# A nanobody against an OmpA family protein

An aspartate sits at the start of a helix in an OmpA family protein from Flavobacterium soyae, placing a negative charge beside a patch of hydrophobic side chains and the exposed edge of a strand. This site was the target of a nanobody design.

The target sequence, possibly a single domain of the protein: MTDIIKYLKNVKNTSVLVAGHSDNVGNRDLNIALAQKRADFSKNYLIKNGIEASRIVTESKGPDEPIGDNMTSEGKASNRRTVITIK

The starting nanobody: QVQLVETGGGLVQAGGSLRLSCAASGNIETIYNMGWYRQAPGKQRELVAAIIDFTLYVYADSVQGRFTISRDNAKNAVYLQMNSLTPEDTAVYFCNAGRSSHSVRGGYIDYWGQGTQVTVSS

Co-folded model of the target and the binder:
């Protein structure tokens, strides 16, 4: 997080999209909410470290964009993630 | 100290794919952040993608959806799968690794690879 904070302060006036993701275990609506909470946690961390709230937008992708195999423990862990896009 | 070794660069036609690899060796305990930056001639080095604290993925907008960063924690390696390449992706790609501070000192220590050239022809 510290290196991303330093980078974001250097590239002023960029927008920061924060997307939360989950694995596919359990109820879909709960996973969408969990992924939103994950995104919100990262947003709050950025704000606490001096990134302007107006630069940050959060969203939830729930379980819909896996990057790992949901049939394995390692894949599920990889899917439980936050993805930041620096615009 | 930590050494980073990049592989996988080269020449590719537009629309093609490359996979970059970077393996960390040395005192790799507590390396939590790994990623890729790139620098084209006459431009500032820019962030391409990174994995922070194992669960936070960061992408530049110009590569989101085309590039995928992944990490093999057992090998302490980070990968960049680059699909749908365009000439604008031509640059030297640098592997970066760093530790998030576990100490009250709050220090951040960066390690950089030597870079690997990626050239995308039209």
């Amino acid at each position: 997080m510290t290196d991303i904070i330093k980078y974001l302060k250097n590239v002023k006036n960029t927008s920061v999209l924060v997307a939360g993701h989950s694995d596919n275990v359990g109820n879909r609506d709960l996973n969408i909410a969990l992924a939103q909470k994950r995104a919100d946690f990262s947003k709050n961390y950025l704000i606490k470290n001096g990134i302007e709230a107006s630069r940050i937008v959060t969203e939830s992708k729930g379980p819909d964009e896996p990057i790992g195999d949901n049939m394995t423990s390692e894949g599920k862990a990889s899917n439980r993630r936050t993805v930041i896009t620096i615009k | 100290q930590v050494q980073l070794v990049e592989t996988g660069g080269g020449l590719v036609q537009a629309g093609g794919s490359l996979r970059l690899s970077c393996a960390a060796s040395g005192n790799i305990e507590t390396i939590y952040n790994m990623g890729w930056y790139r620098q084209a001639p006459g431009k500032q080095r820019e962030l391409v993608a990174a994995i922070i604290d194992f669960t936070l993925y960061v992408y530049a907008d110009s590569v989101q959806g085309r590039f995928t960063i992944s990490r093999d924690n057992a090998k302490n390696a980070v990968y960049l799968q680059m699909n749908s390449l365009t000439p604008e992706d031509t640059a030297v790609y640098f592997c970066n690794a760093g530790r998030s501070s576990h100490s009250v000192r709050g220090g951040y220590i960066d390690y950089w690879g030597q870079g690997t050239q990626v050239t995308v022809s039209s």

Residues are numbered sequentially along each chain, without an antibody numbering scheme. However plausible they seem, all structures and binding effects here were computed, not measured.

In the starting model, the binder's CDR2 ran alongside the target strand, forming backbone hydrogen bonds with Thr82, Ile84 and Ile86. Binder framework residues Tyr37 and Leu47 lay against target Tyr7, and Tyr108 of CDR3 hydrogen-bonded to the target's aspartate, Asp3. Every mutation was made in the binder, and each mutant was compared with the baseline, the best design up to that point.

## Tyr57 to Ile

Tyr57, in CDR2, rested against target Ile67, Arg81 and Val83 while its backbone paired with Thr82 and Ile84. With isoleucine there, the predicted grip on the target was far looser. No reliable pose emerged, so contacts could not explain the loss.

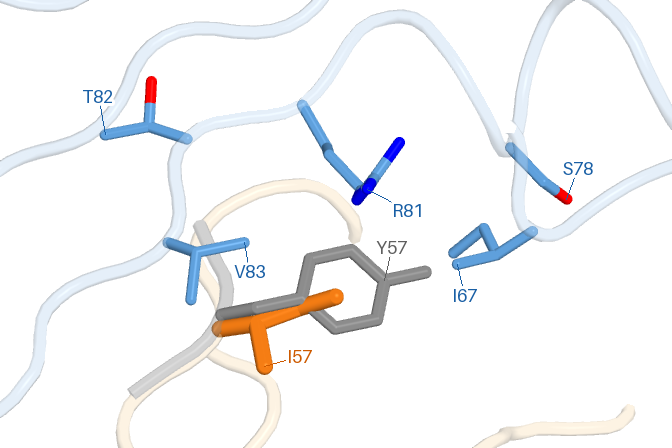
Tyr57 to Ile near target Ile67, Arg81 and Val83, with the old side chain gray, the new one orange and target residues blue. Dashes in these pictures mark polar contacts in a single prediction; a bond that most other predictions lack is treated as absent in the text.

## Thr55 to Asp and Tyr57 to Glu

Thr55 of CDR2 shared a backbone hydrogen bond with target Thr82, and it was mutated together with Tyr57. This mutant was expected to bind much more weakly than the baseline. It too lacked a dependable pose. Two carboxylates may have been costly to shield from water along the paired strands, though neither was tested alone.

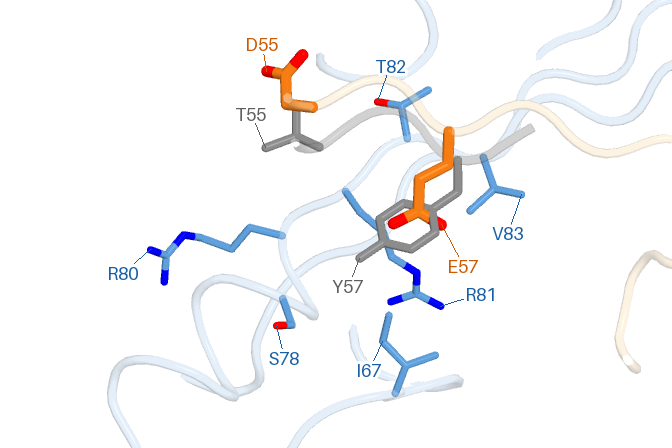
Thr55 to Asp and Tyr57 to Glu beside target Arg80, Arg81, Thr82 and Val83.

## His102 to Arg

His102, in CDR3, had no lasting contact with the target. With arginine in its place, modelled recognition was essentially intact. The arginine also stayed clear of the target, which probably explained the indifference, and the starting design remained the baseline.

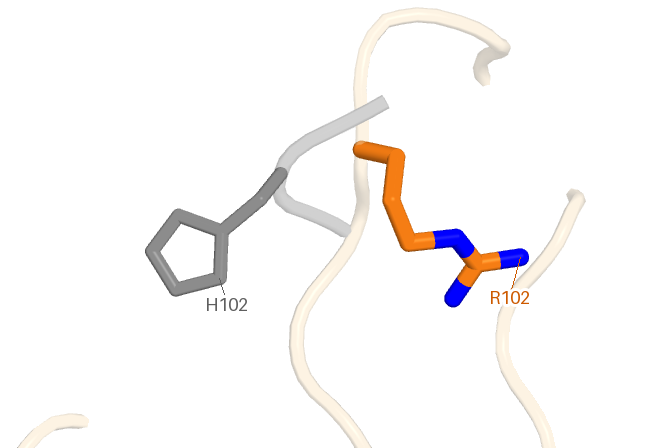
His102 to Arg, with no target residue near enough to be drawn.

## Asn33 to Glu and Asp53 to Asn

Asn33 in CDR1 grazed target Met1 and Asp3, while Asp53 in CDR2 only brushed Met1. The double mutant's predicted grip was far tighter, and it became the baseline. Glu33 hydrogen-bonded to the backbone of Asp3 despite the nearby like charge, and Asn53 made no persistent contact. The first turn of a helix exposes backbone NH groups that suit a carboxylate, a plausible source of the gain, but the two mutations were not separated.

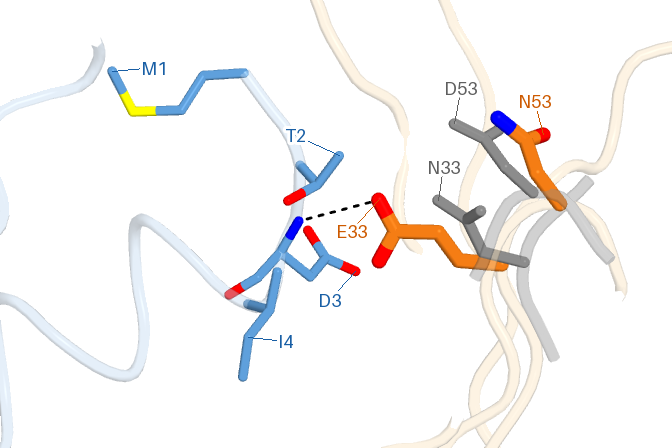
Asn33 to Glu and Asp53 to Asn near target Met1, Thr2, Asp3 and Ile4.

## Val58 to Asn and Tyr59 to Asn

In CDR2, Val58 nestled against target Ile4, Ile84 and Ile86, and Tyr59 covered Val83 while pairing its backbone with Ile84 and Ile86. The two asparagines were expected to weaken binding severely. No trustworthy pose was found. Small polar amides were presumably poor partners for this hydrophobic surface.

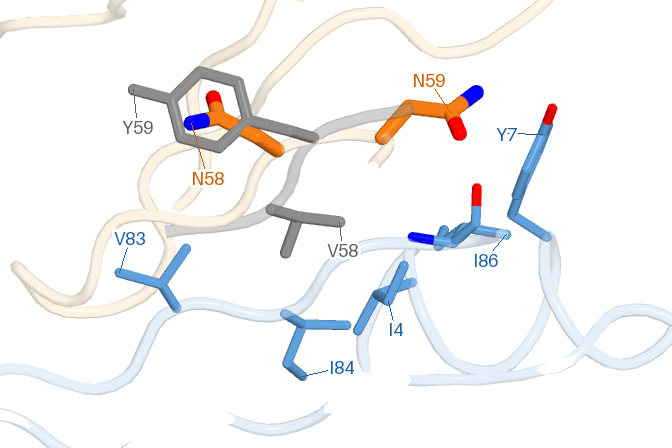
Val58 to Asn and Tyr59 to Asn, overlaid on the earlier design's pose, with target Ile4, Val83, Ile84 and Ile86.

## Glu33 to His

Glu33 held the backbone of target Asp3, close to that residue's negative charge. With histidine, predicted recognition was poorer. His33 touched Asp3 and hydrogen-bonded to it, but glutamate's backbone bond was gone. That bond may have been worth more than relief from charge repulsion.

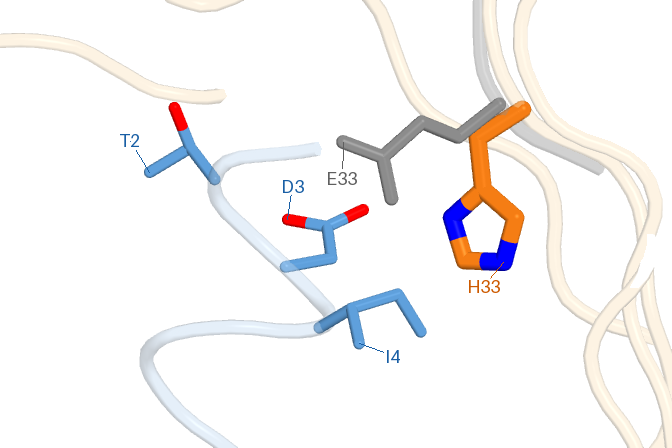
Glu33 to His beside target Thr2, Asp3 and Ile4.

## Tyr57 to Ile, alongside Glu33 and Asn53

Tyr57 still touched target Ile67, Arg81 and Val83 when this mutation was repeated in the newer baseline. The modelled grip was neither appreciably tighter nor looser, and tyrosine was kept. Ile57 preserved both backbone pairings and the Val83 contact, while binder Tyr108 regained a hydrogen bond to Asp3. The ring was evidently dispensable here, perhaps because the newer baseline was better anchored at the helix.

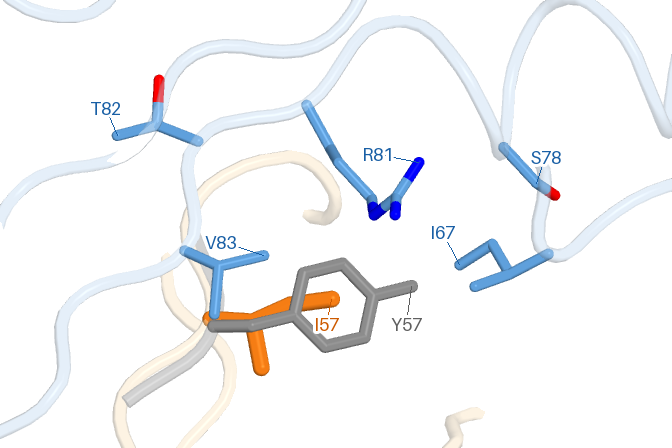
Tyr57 to Ile near target Ile67, Arg81, Thr82 and Val83.

## Gly98 to Arg

Gly98, in CDR3, made no regular contact with the target. The arginine mutant was expected to bind far more weakly than the baseline. Yet Arg98 leaned on target Asp3 and formed a salt bridge with it. The contacts did not account for the loss, although so long a side chain may have been hard to accommodate.

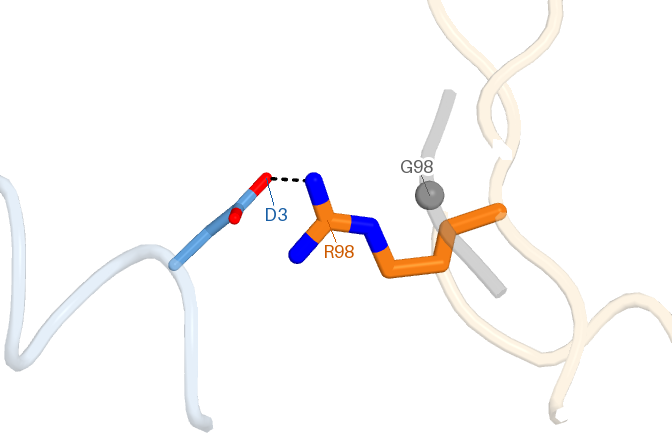
Gly98 to Arg beside target Asp3.

## Gly98 to Val

The same glycine, with no target contact to lose, was next replaced by valine. Predicted recognition was better, and Val98 entered the baseline. It settled against target Asp3, while binder Ala50 came into contact with Ile4 and binder Asp110 with Asp3. A compact side chain probably filled a gap without crowding its neighbours.

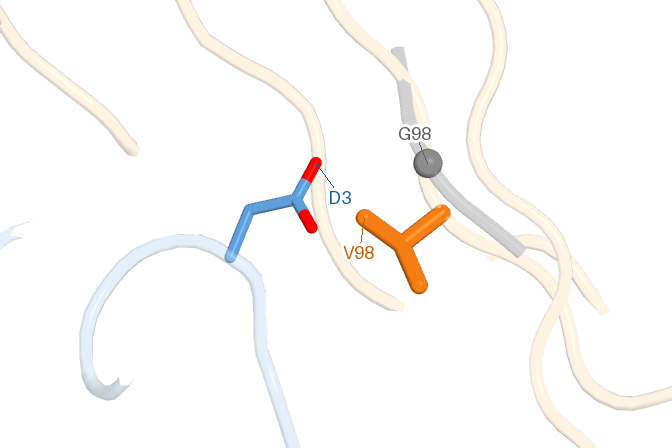
Gly98 to Val beside target Asp3.

## Ile52 to Val and Leu56 to Val

Within CDR2, Ile52 now lay against target Ile4, and Leu56 against Thr82 and Ile84. With both shortened, the computed grip was tighter, and the pair was carried forward. Val52 only skimmed Ile4, and Val56 kept both of leucine's partners. The contacts offered no clear explanation. Valine's preference for strands may have helped, but neither mutation could be credited alone.

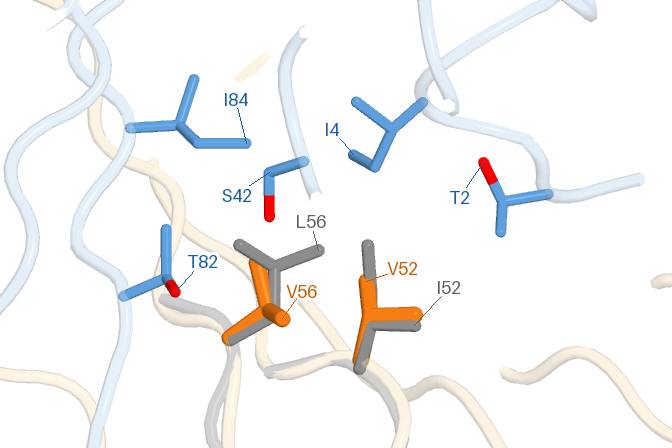
Ile52 to Val and Leu56 to Val near target Ile4, Thr82 and Ile84.

## Glu33 to Asp and Ala50 to Leu

In this baseline, Glu33 hydrogen-bonded to the backbone of target Ile4, which Ala50 of CDR2 lightly touched. The mutant was expected to bind much more weakly. Asp33 merely grazed Met1 and Asp3, and Leu50 scarcely reached Asp3. Binder Leu47 lost its contact with Ile4, and binder Asn96 and Asp110 lost theirs with Asp3. Aspartate may have been too short to reach the backbone, or leucine may have pushed the helix away.

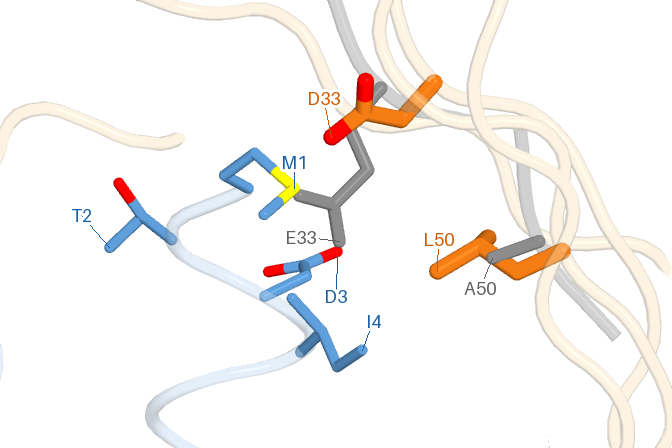
Glu33 to Asp and Ala50 to Leu near target Met1, Asp3 and Ile4.

## Asn96 to Lys and Asp110 to Phe

In CDR3, Asn96 hydrogen-bonded to target Asp3, and Asp110 pressed against it despite their like charges. Modelled recognition was poorer in the double mutant. Lys96 formed a salt bridge with Asp3, Phe110 lay against it, binder Tyr37 gained a hydrogen bond to it, and Glu33 gained contact with Ile4. These apparently favourable contacts left the decline unexplained.

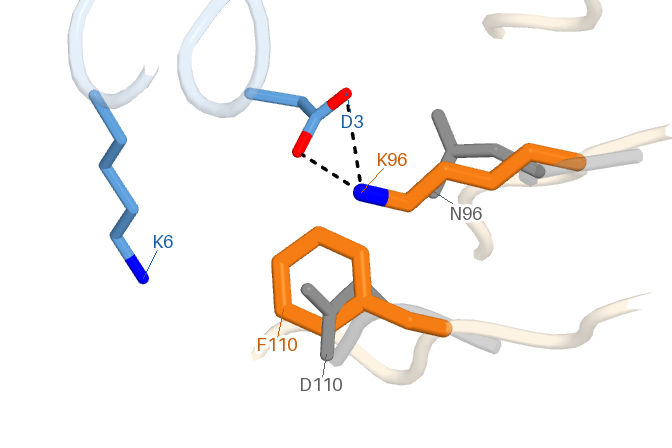
Asn96 to Lys and Asp110 to Phe near target Asp3 and Lys6.

## Val52 to Arg and Asn96 to Phe

Val52 was in slight contact with target Ile4, and Asn96 supplied its hydrogen bond to Asp3. After both were replaced, the predicted grip was far looser. Arg52 only brushed Thr2, Ile4 and Tyr45, and Phe96 found no stable partner. Binder Leu47 lost its Ile4 contact and its backbone bond to Tyr7, and Val56 parted from Thr82. The added bulk may have disturbed the seating of the whole interface.

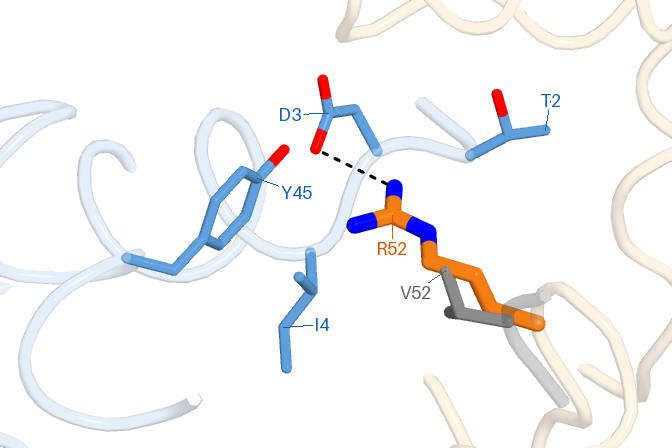
Val52 to Arg near target Thr2, Ile4 and Tyr45.

## Val58 to Tyr and Tyr108 to Phe

Val58 sat among target Ile4, Ile84 and Ile86, whereas Tyr108 by now hardly touched Asp3 and Lys6. This mutant was expected to bind far more weakly than the baseline. The pose shifted: Tyr58 met Met1, Ile4 and Ile84 but not Ile86, Phe108 lay on Thr2, and binder Asp110 left Asp3. The ring at position 58 may have been too large for valine's niche, although the lost Tyr108 hydroxyl could also have mattered.

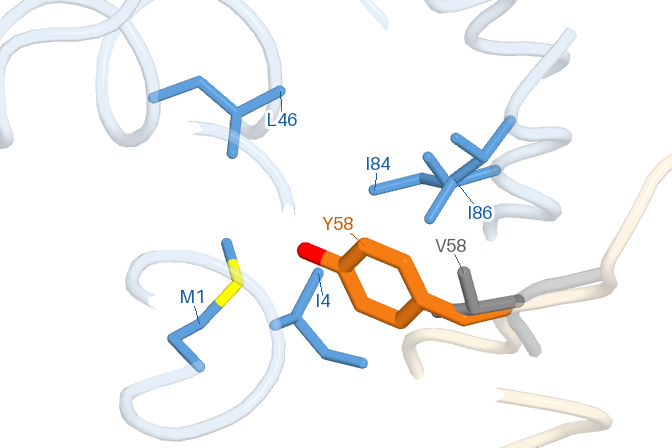
Val58 to Tyr among target Met1, Ile4, Ile84 and Ile86.

## Val58 to Tyr and Asp110 to His

Val58, with its three isoleucine partners, was next mutated together with Asp110, the neighbour of target Asp3. Predicted recognition was poorer. His110 hydrogen-bonded to Asp3 and the Met1 backbone, and binder Tyr32, Tyr37 and Gln64 gained interactions. However, Tyr58 again missed Ile86, binder Leu47 lost its backbone bond to Tyr7, and binder Tyr57 left Ile67. The recurring loss at Ile86 suggested a poor fit for tyrosine, without isolating it as the cause.

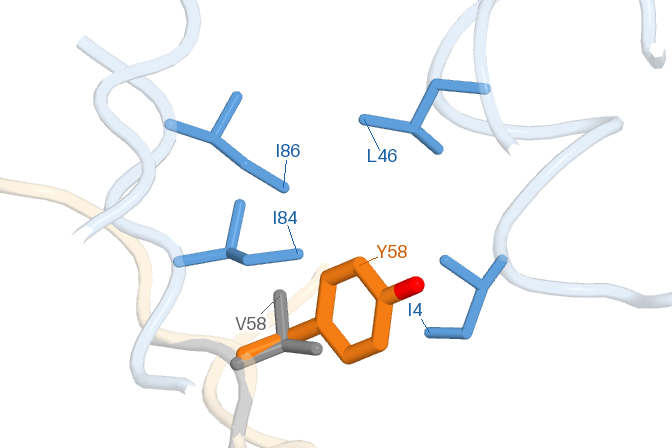
Val58 to Tyr near target Ile4, Leu46, Ile84 and Ile86.

## Thr55 to Leu and Asp110 to Arg

Thr55 paired its backbone with target Thr82, and Asp110 lay against Asp3. The double mutant's computed grip was looser. Leu55 kept the backbone bond, Arg110 formed a salt bridge with Asp3, and binder Glu33 and Tyr37 gained contacts with Ile4 and Asp3, respectively. Arg110 also approached the positive target Lys6, so it may have traded one repulsion for another, though leucine's share was unknown.

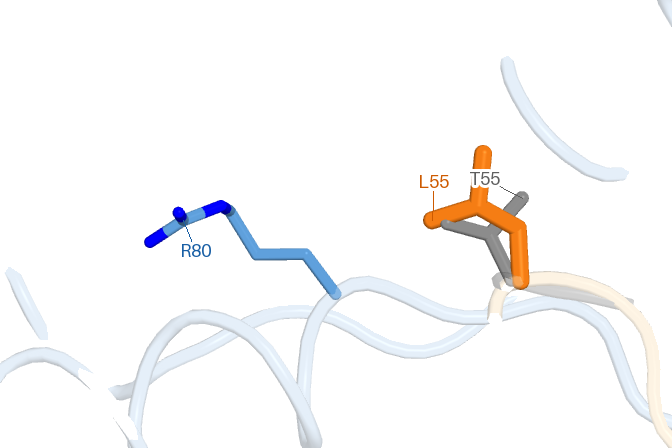
Thr55 to Leu near target Arg80.

## Val98 to Tyr and Asp110 to Tyr

Both Val98 and Asp110 rested on target Asp3. With two tyrosines, binding was expected to be weaker than the baseline's. Tyr98 touched Thr2 and Asp3, Tyr110 touched Asp3 and hydrogen-bonded to Lys6, and binder Tyr37 gained a hydrogen bond to Asp3. The added contacts did not explain the decline, though two rings may have crowded the helix tip.

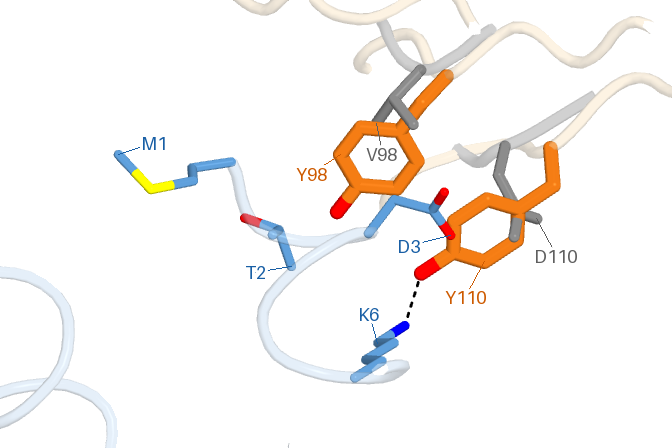
Val98 to Tyr and Asp110 to Tyr near target Thr2, Asp3 and Lys6.

## What the target wants from a binder

The best design carried Asn33 to Glu, Ile52 to Val, Asp53 to Asn, Leu56 to Val and Gly98 to Val. It was predicted to bind far better than the starting nanobody, with a confidently modelled interface.

Its sequence: QVQLVETGGGLVQAGGSLRLSCAASGNIETIYEMGWYRQAPGKQRELVAAIVNFTVYVYADSVQGRFTISRDNAKNAVYLQMNSLTPEDTAVYFCNAVRSSHSVRGGYIDYWGQGTQVTVSS

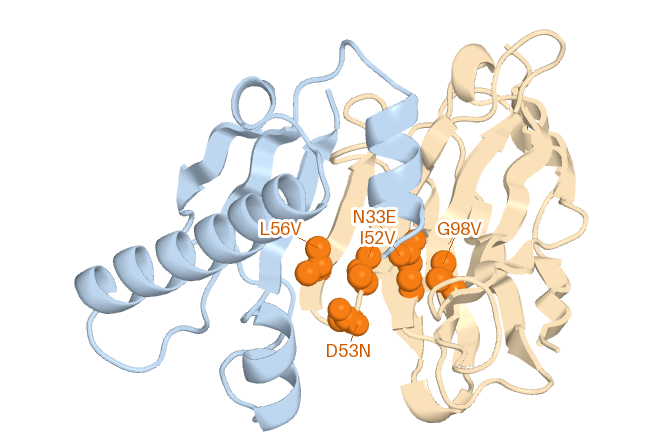
The final complex, with the target pale blue, the binder pale orange and the side chains that differ from the start as orange spheres.

The predictions favoured a binder that held both strand and helix. Along the strand, binder Thr55, Tyr57, Tyr59 and Asp61 paired their backbones with target Thr82, Ile84 and Ile86. Hydrophobic side chains suited positions 56 to 59, with valine at 56 and 58. Isoleucine could replace Tyr57 only in the background containing Glu33 and Asn53.

At the helix, the predictions favoured glutamate at binder position 33 to reach the target backbone, small nonpolar residues at 50 and 52, and compact valine at 98. Binder Tyr37 and Leu47 covered target Tyr7, while Asn96 and Asp110 met Asp3. Every replacement of those last two fared worse, though always alongside another mutation.

The predictions argued against paired acids or amides in place of the strand residues tested, and against bulky side chains at 58 or around the helix tip. They also discouraged adding a positive charge simply to match Asp3: salt bridges formed from positions 96, 98 and 110, yet each of those mutants was predicted to bind more weakly.